Side-chain swaps in a minibinder against cytidine deaminase

The target is cytidine deaminase from Ascomycota.

Target sequence: MASLTAEEIELLASKANAAKEAAYCPYSKFRVGAALLTQSGEFFTGANVENASYPVGTCAERVAFGTAVVAGHRRFKAIAVATDIKPPASPCGMCRQFMSEFTTRSFPVYMYDKEMNCSIISMGELLPNSFGPEDFEH

Starting binder: SPAYRERLLGALERAIENGRVDVQETKDTEARTDDDSDNGAAYRAHLRFDIVKDTVFYGAAIAQVRGLIAEEDQ

This is the structural model for those sequences.
Amino acid sequence: MASLTAEEIELLASKANAAKEAAYCPYSKFRVGAALLTQSGEFFTGANVENASYPVGTCAERVAFGTAVVAGHRRFKAIAVATDIKPPASPCGMCRQFMSEFTTRSFPVYMYDKEMNCSIISMGELLPNSFGPEDFEH
Amino acid sequence: SPAYRERLLGALERAIENGRVDVQETKDTEARTDDDSDNGAAYRAHLRFDIVKDTVFYGAAIAQVRGLIAEEDQ
């Protein structure tokens, strides 16, 4: 994968942070924003959408990826995730699996805390033993 | 070979379970954040959502793999 430019990293951070404003989180009041950069240079954002039935809710990461995939994108450079706590919060297991479907092990996840301090982790580190499409191929 | 595929599926089941435990331990640690603001309380409430989602996801993933193992035993 080509490395990200400083501008791409800055845009990911700012877009993920701004996306928190779109969160629907009346139950927890915890905002999560996400910004996903496609290989072609397009950005897709997401924010968490909670549900009264907890497992029905959709994480910010899944909104961003789902939107990009439905728009026709299949290759991605990075995702940024921003929350209102410190230190940075990591994705849940469901989001890790969802993202792994469309990414490589080297795909970077930029995690920002409320002060915009960043922790970077690869998908291979988040989900070292992923369950993926190759497990169903013949 | 069927025996090889069955070993891969067994390894996959163990990997999914290890992933579940690892994520749970990480989230338990994050729940102890020293952010004593309203944001920390909100994060702990949010973790209840994450725990339920992950419980459903990992349970379904394990069941899916066990179905594949049963097919290989045929």

None of these binders has been made or assayed, so every structure and outcome is a prediction.

The first mutant carries V23F in the binder's first helix, and it scores below the starting design. V23 rests against the target's G93 and R96, whereas phenylalanine touches C92 and G93, and the binder's E30 loses a hydrogen bond to the backbone of target S90. The ring may be too bulky here. The start remains the template, the best design so far, on which each new swap is made.

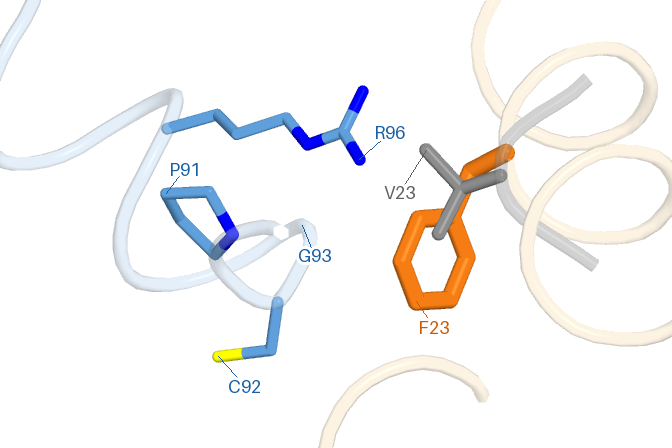
V23F is shown beside target P91, C92, G93 and R96, with the old side chain in gray, the new one in orange and the target's residues in blue. Throughout, dashed lines are the polar contacts of just the one model drawn; the text follows the consensus of the predictions, so the two can differ.

With N39D, in the second helix, predicted binding is about the same. Asparagine hydrogen-bonds to the backbone of target D84. Aspartate stays against D84 but trades that bond for a salt bridge to target K114. Elsewhere, binder K53 gains packing and binder T33 loses a hydrogen bond. These changes seem to cancel, and the swap is not kept.

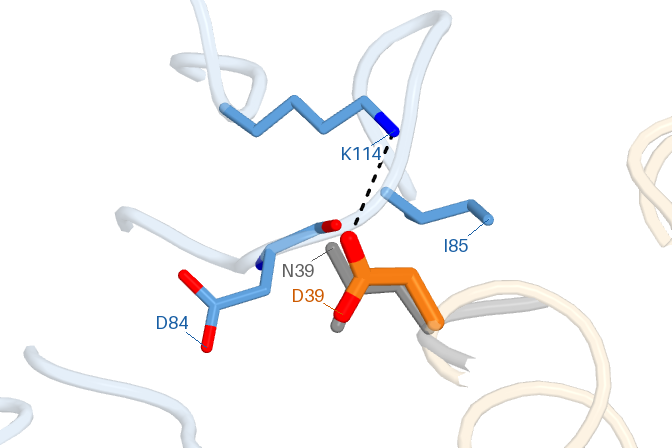
N39D is shown with target D84, I85 and K114.

Predicted affinity is far lower for A42T, also in the second helix. Alanine fits against the target's K29 and F30, and with threonine the binder cannot be placed reliably. A branched side chain probably needs more room than this spot offers, so alanine stays.

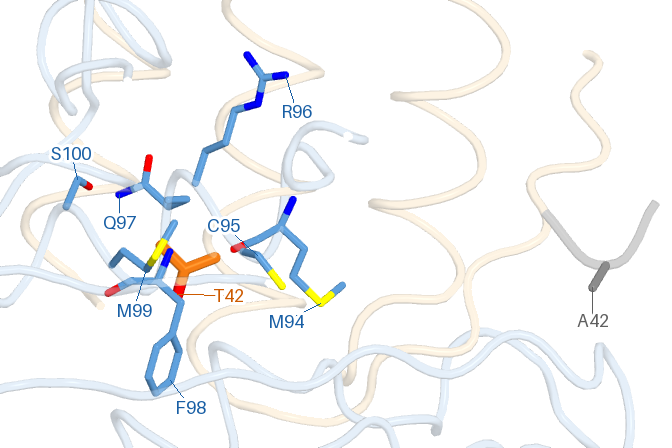
The A42T mutant is laid onto the template's pose, with target residues M94 through S100 drawn.

I16R, in the first helix, scores above the template. Isoleucine lies against target F131, while arginine finds no lasting partner on the target. The binder shifts: its Y4 reaches the target's F136, E137 and H138, its V23 leaves target G93 and R96, and its K27 loses a hydrogen bond to target S90. The benefit may come from this new seating, since arginine suits solvent better than a hydrophobic contact. This mutant becomes the template.

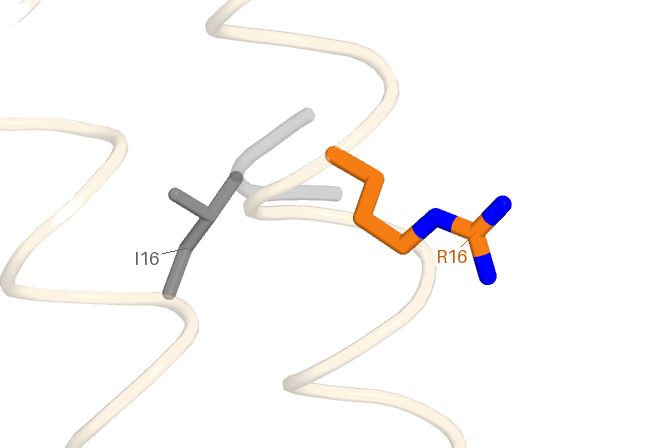
I16R is shown with the earlier binder laid onto the mutant's pose and no target residue near enough to draw.

Swapping in lysine earlier in that helix, L8K, makes predicted binding far weaker. Both side chains touch target F136, and lysine adds a hydrogen bond to the backbone of target D135. However, binder Y4 loses target F136, and binder Y43 loses target A89. A charge is probably a poor neighbor for the nonpolar cluster around F136, and leucine is retained.

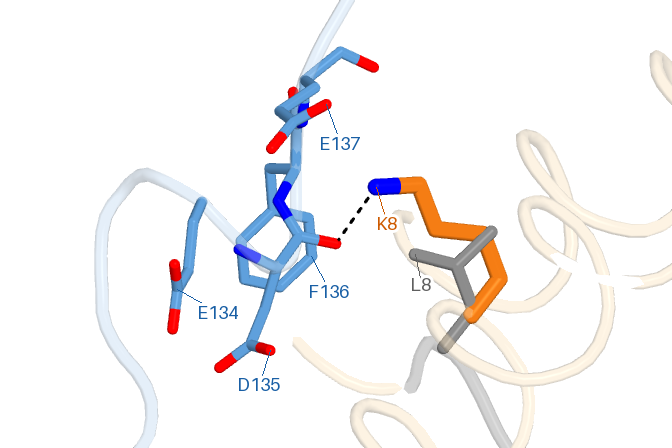
L8K appears beside target E134, D135, F136 and E137.

The mutant F49I, in the second helix, scores far below the template. Phenylalanine spans the target's Y27, E50 and Y54, but isoleucine reaches only Y54. The binder also moves, and its Y4 exchanges target F136, E137 and H138 for S130 and D135. In this background the smaller side chain seems unable to hold the binder in place, and the swap is set aside.

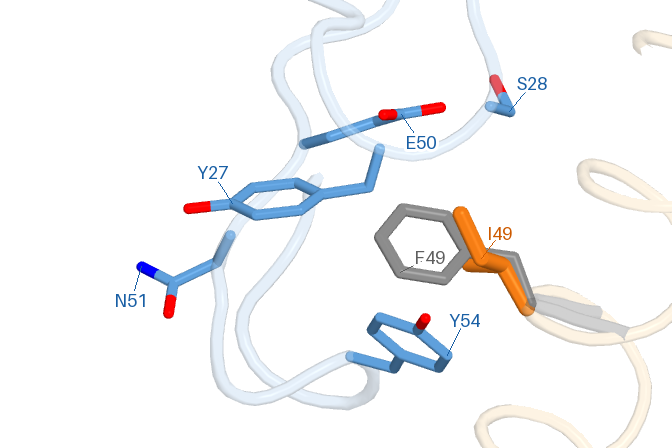
F49I is drawn with target Y27, S28, E50, N51 and Y54.

For F57H, further along the second helix, predicted affinity is much lower. Phenylalanine covers the target's G93, M94 and Q97, and the histidine mutant has no dependable modelled position. This surface likely prefers the larger, less polar ring, which stays.

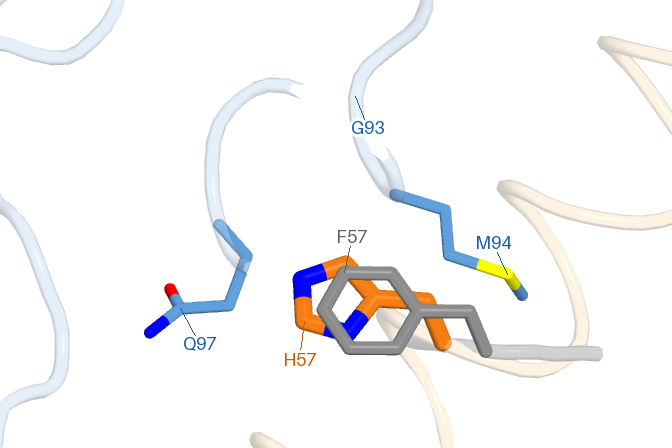
F57H is shown with target G93, M94 and Q97.

N18D, in the first helix, gives far weaker predicted binding and is dropped. Asparagine hydrogen-bonds to the backbone of target N129, while the placement of the aspartate mutant is uncertain. One plausible reason is that the aspartate side chain cannot donate a hydrogen bond, and its charge would sit poorly beside backbone carbonyls.

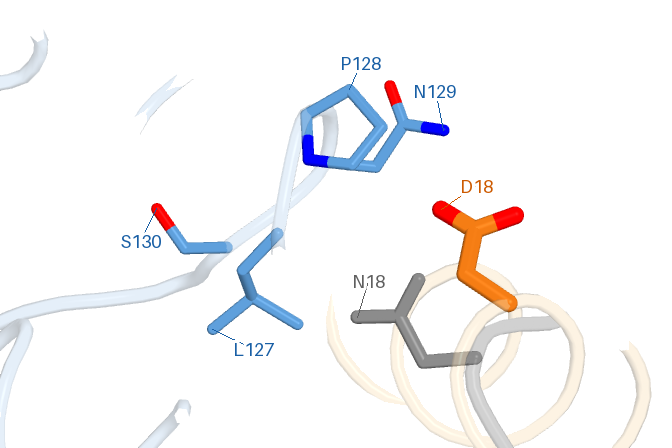
The N18D mutant is laid onto the template's pose, beside target L127, P128, N129 and S130.

With D54L, in the second helix, the mutant scores below the template. Aspartate touches the target's C92 and G93 and hydrogen-bonds to its backbone at G93 and M94. Leucine lies against G93 and M94 without those bonds, and binder D50 loses target C92. Nonpolar packing apparently cannot replace the polar contacts, so D54 remains.

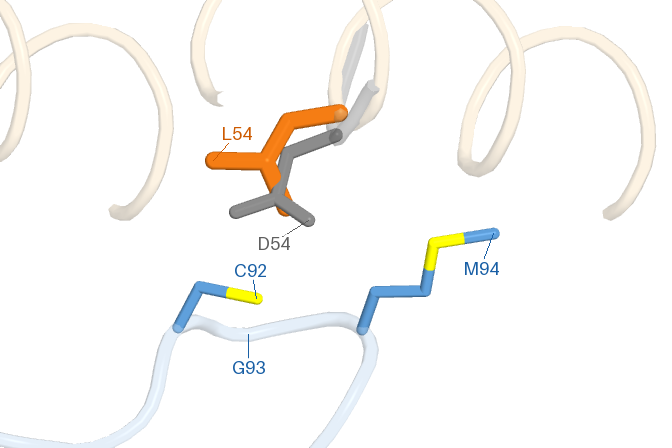
D54L appears with target C92, G93 and M94.

Predicted affinity is higher with D22F, in the first helix. Aspartate forms a salt bridge with target R96, whereas phenylalanine settles against the target's G93, R96 and L127. An aromatic ring can lie along an arginine while covering a nearby leucine, which may be worth more than the ion pair. The template now carries I16R and D22F.

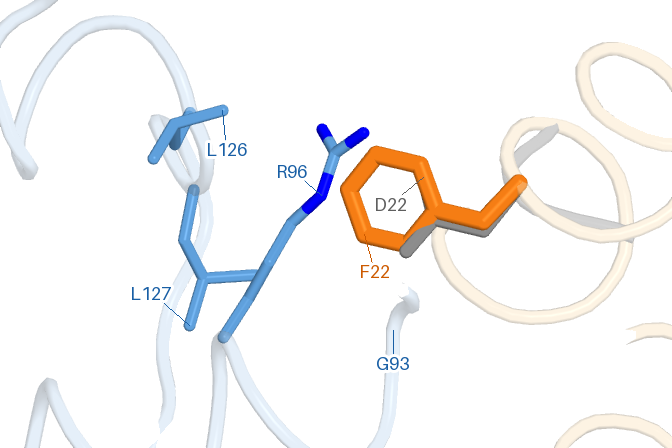
D22F is drawn beside target G93, R96, L126 and L127.

D50Q, in the second helix, leaves predicted binding essentially unchanged. Either side chain touches target C92, and binder D38 gains a contact with target K114. The charge at position 50 appears dispensable, but the template stays as it is.

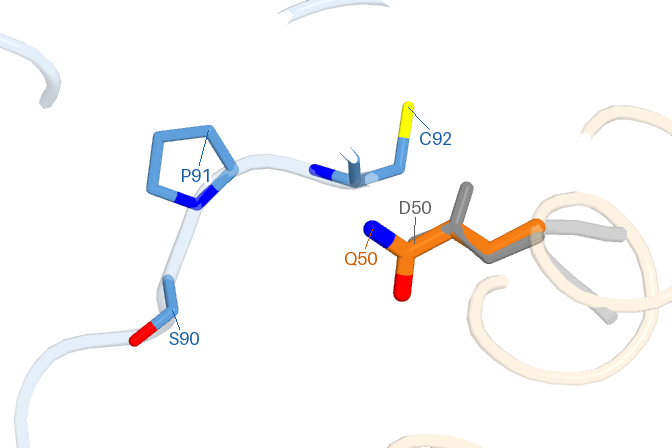
D50Q is shown with target S90, P91 and C92.

Near the start of the first helix, Y4I scores about level with the template and is not adopted. Tyrosine rests on the target's F136, E137 and H138, while isoleucine only grazes the latter two. These contacts seem to contribute little, which cautions against using Y4 alone to explain the earlier outcomes.

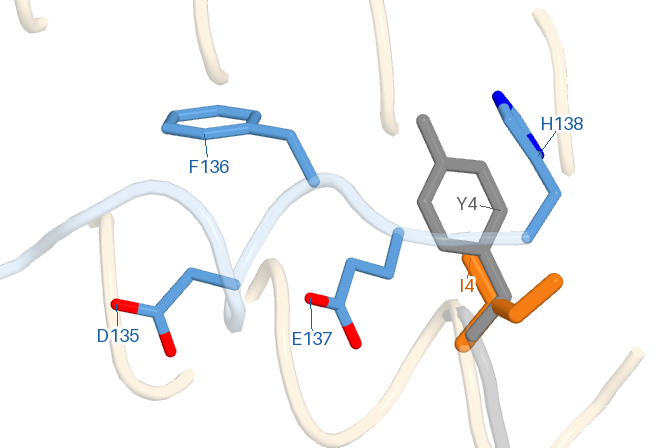
Y4I appears with target D135, F136, E137 and H138.

For N18H, predicted affinity is much the same. The hydrogen bond to the backbone of target N129 gives way to one with the backbone of P128, and histidine also touches target L127. Binder R14 loses its bond to target S130. Histidine, unlike aspartate, can donate a hydrogen bond, which may explain why it is tolerated. The template keeps asparagine.

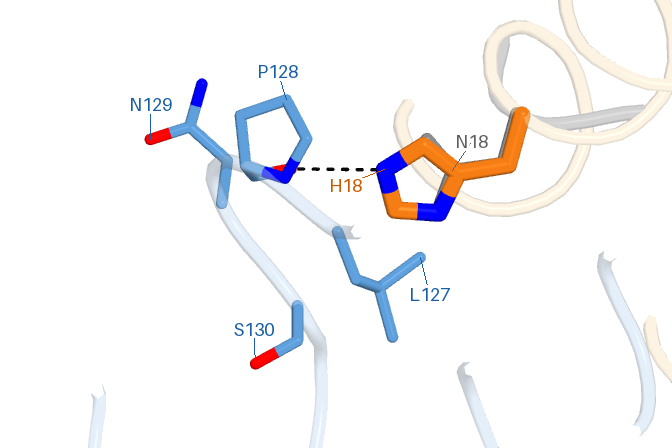
N18H is shown beside target L127, P128, N129 and S130.

F49I is now made on the template containing D22F, and predicted binding is stronger. Isoleucine gives up phenylalanine's contact with target E50 but this time holds both target Y27 and Y54. Binder K53 gains a hydrogen bond to the backbone of target G57, while binder D54 loses target C92. The two F49I mutants differ only at position 22, so F22 may steady the binder enough for the smaller side chain to fit well. The swap joins the template.

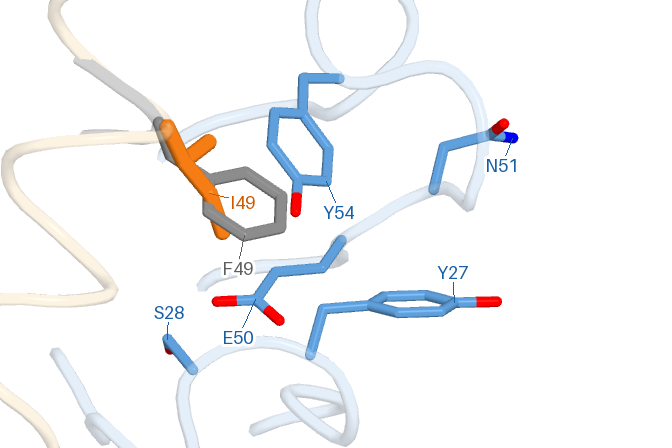
F49I is shown with target Y27, S28, E50, N51 and Y54.

The N39F mutant scores on a par with the template and is not carried forward. Phenylalanine stays against target D84 but lacks asparagine's hydrogen bond to its backbone. As with N39D, that bond appears to matter little.

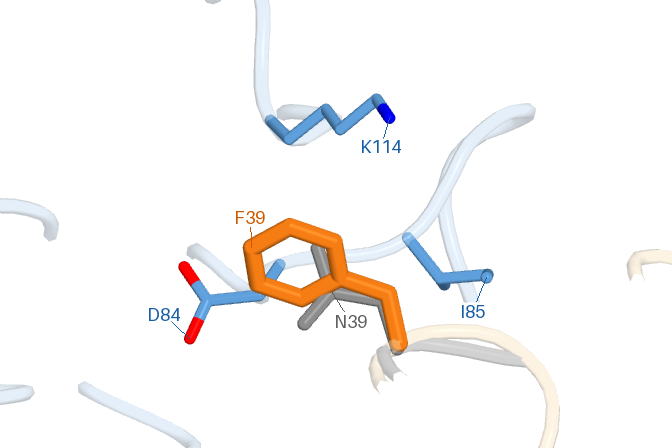
N39F is drawn with target D84, I85 and K114.

On the current template, F57H gives far lower predicted affinity. Phenylalanine touches the target's M94 and Q97, histidine keeps only M94, and binder I49 loses target Y27. The same outcome in two backgrounds suggests a need for a large nonpolar side chain here, and F57 stays.

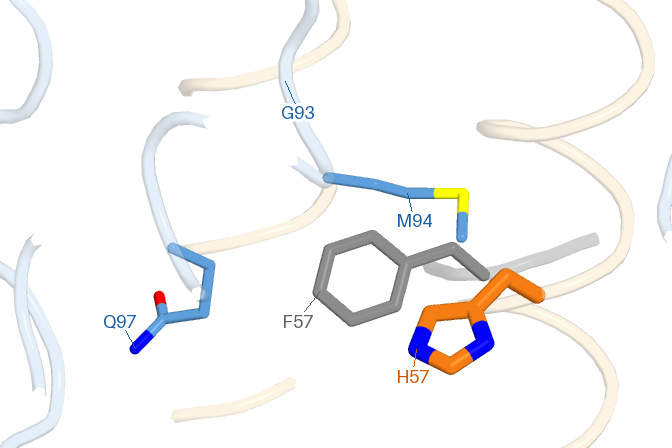
F57H appears beside target G93, M94 and Q97.

The best design overall combines I16R, D22F and F49I. It scores far above the start, and its interface is modelled with confidence.

Final binder: SPAYRERLLGALERARENGRVFVQETKDTEARTDDDSDNGAAYRAHLRIDIVKDTVFYGAAIAQVRGLIAEEDQ

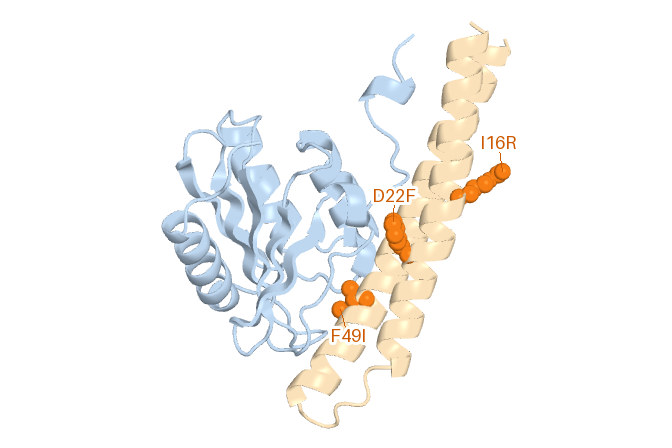
The whole final complex is shown with the target in pale blue, the binder in pale orange and the side chains that differ from the start as orange spheres.

The predictions favor a binder whose second helix mixes close nonpolar packing with hydrogen bonds to the target's backbone. That means a small A42 against target K29 and F30, a hydrophobic F57 on target M94 and Q97, and a polar D54 bonding to target G93 and M94. Position 49 should cover target Y27 and Y54, with isoleucine preferred only once F22 is present. In the first helix, they favor leucine at 8 against target F136, arginine over isoleucine at 16, a hydrogen-bond donor at 18, and an aromatic ring at 22 beside target R96 and L127.

Binder positions 4, 39 and 50 tolerate the swaps tried. The changes to avoid, on these predictions, are lysine at 8, aspartate at 18, phenylalanine at 23, threonine at 42, leucine at 54 and histidine at 57.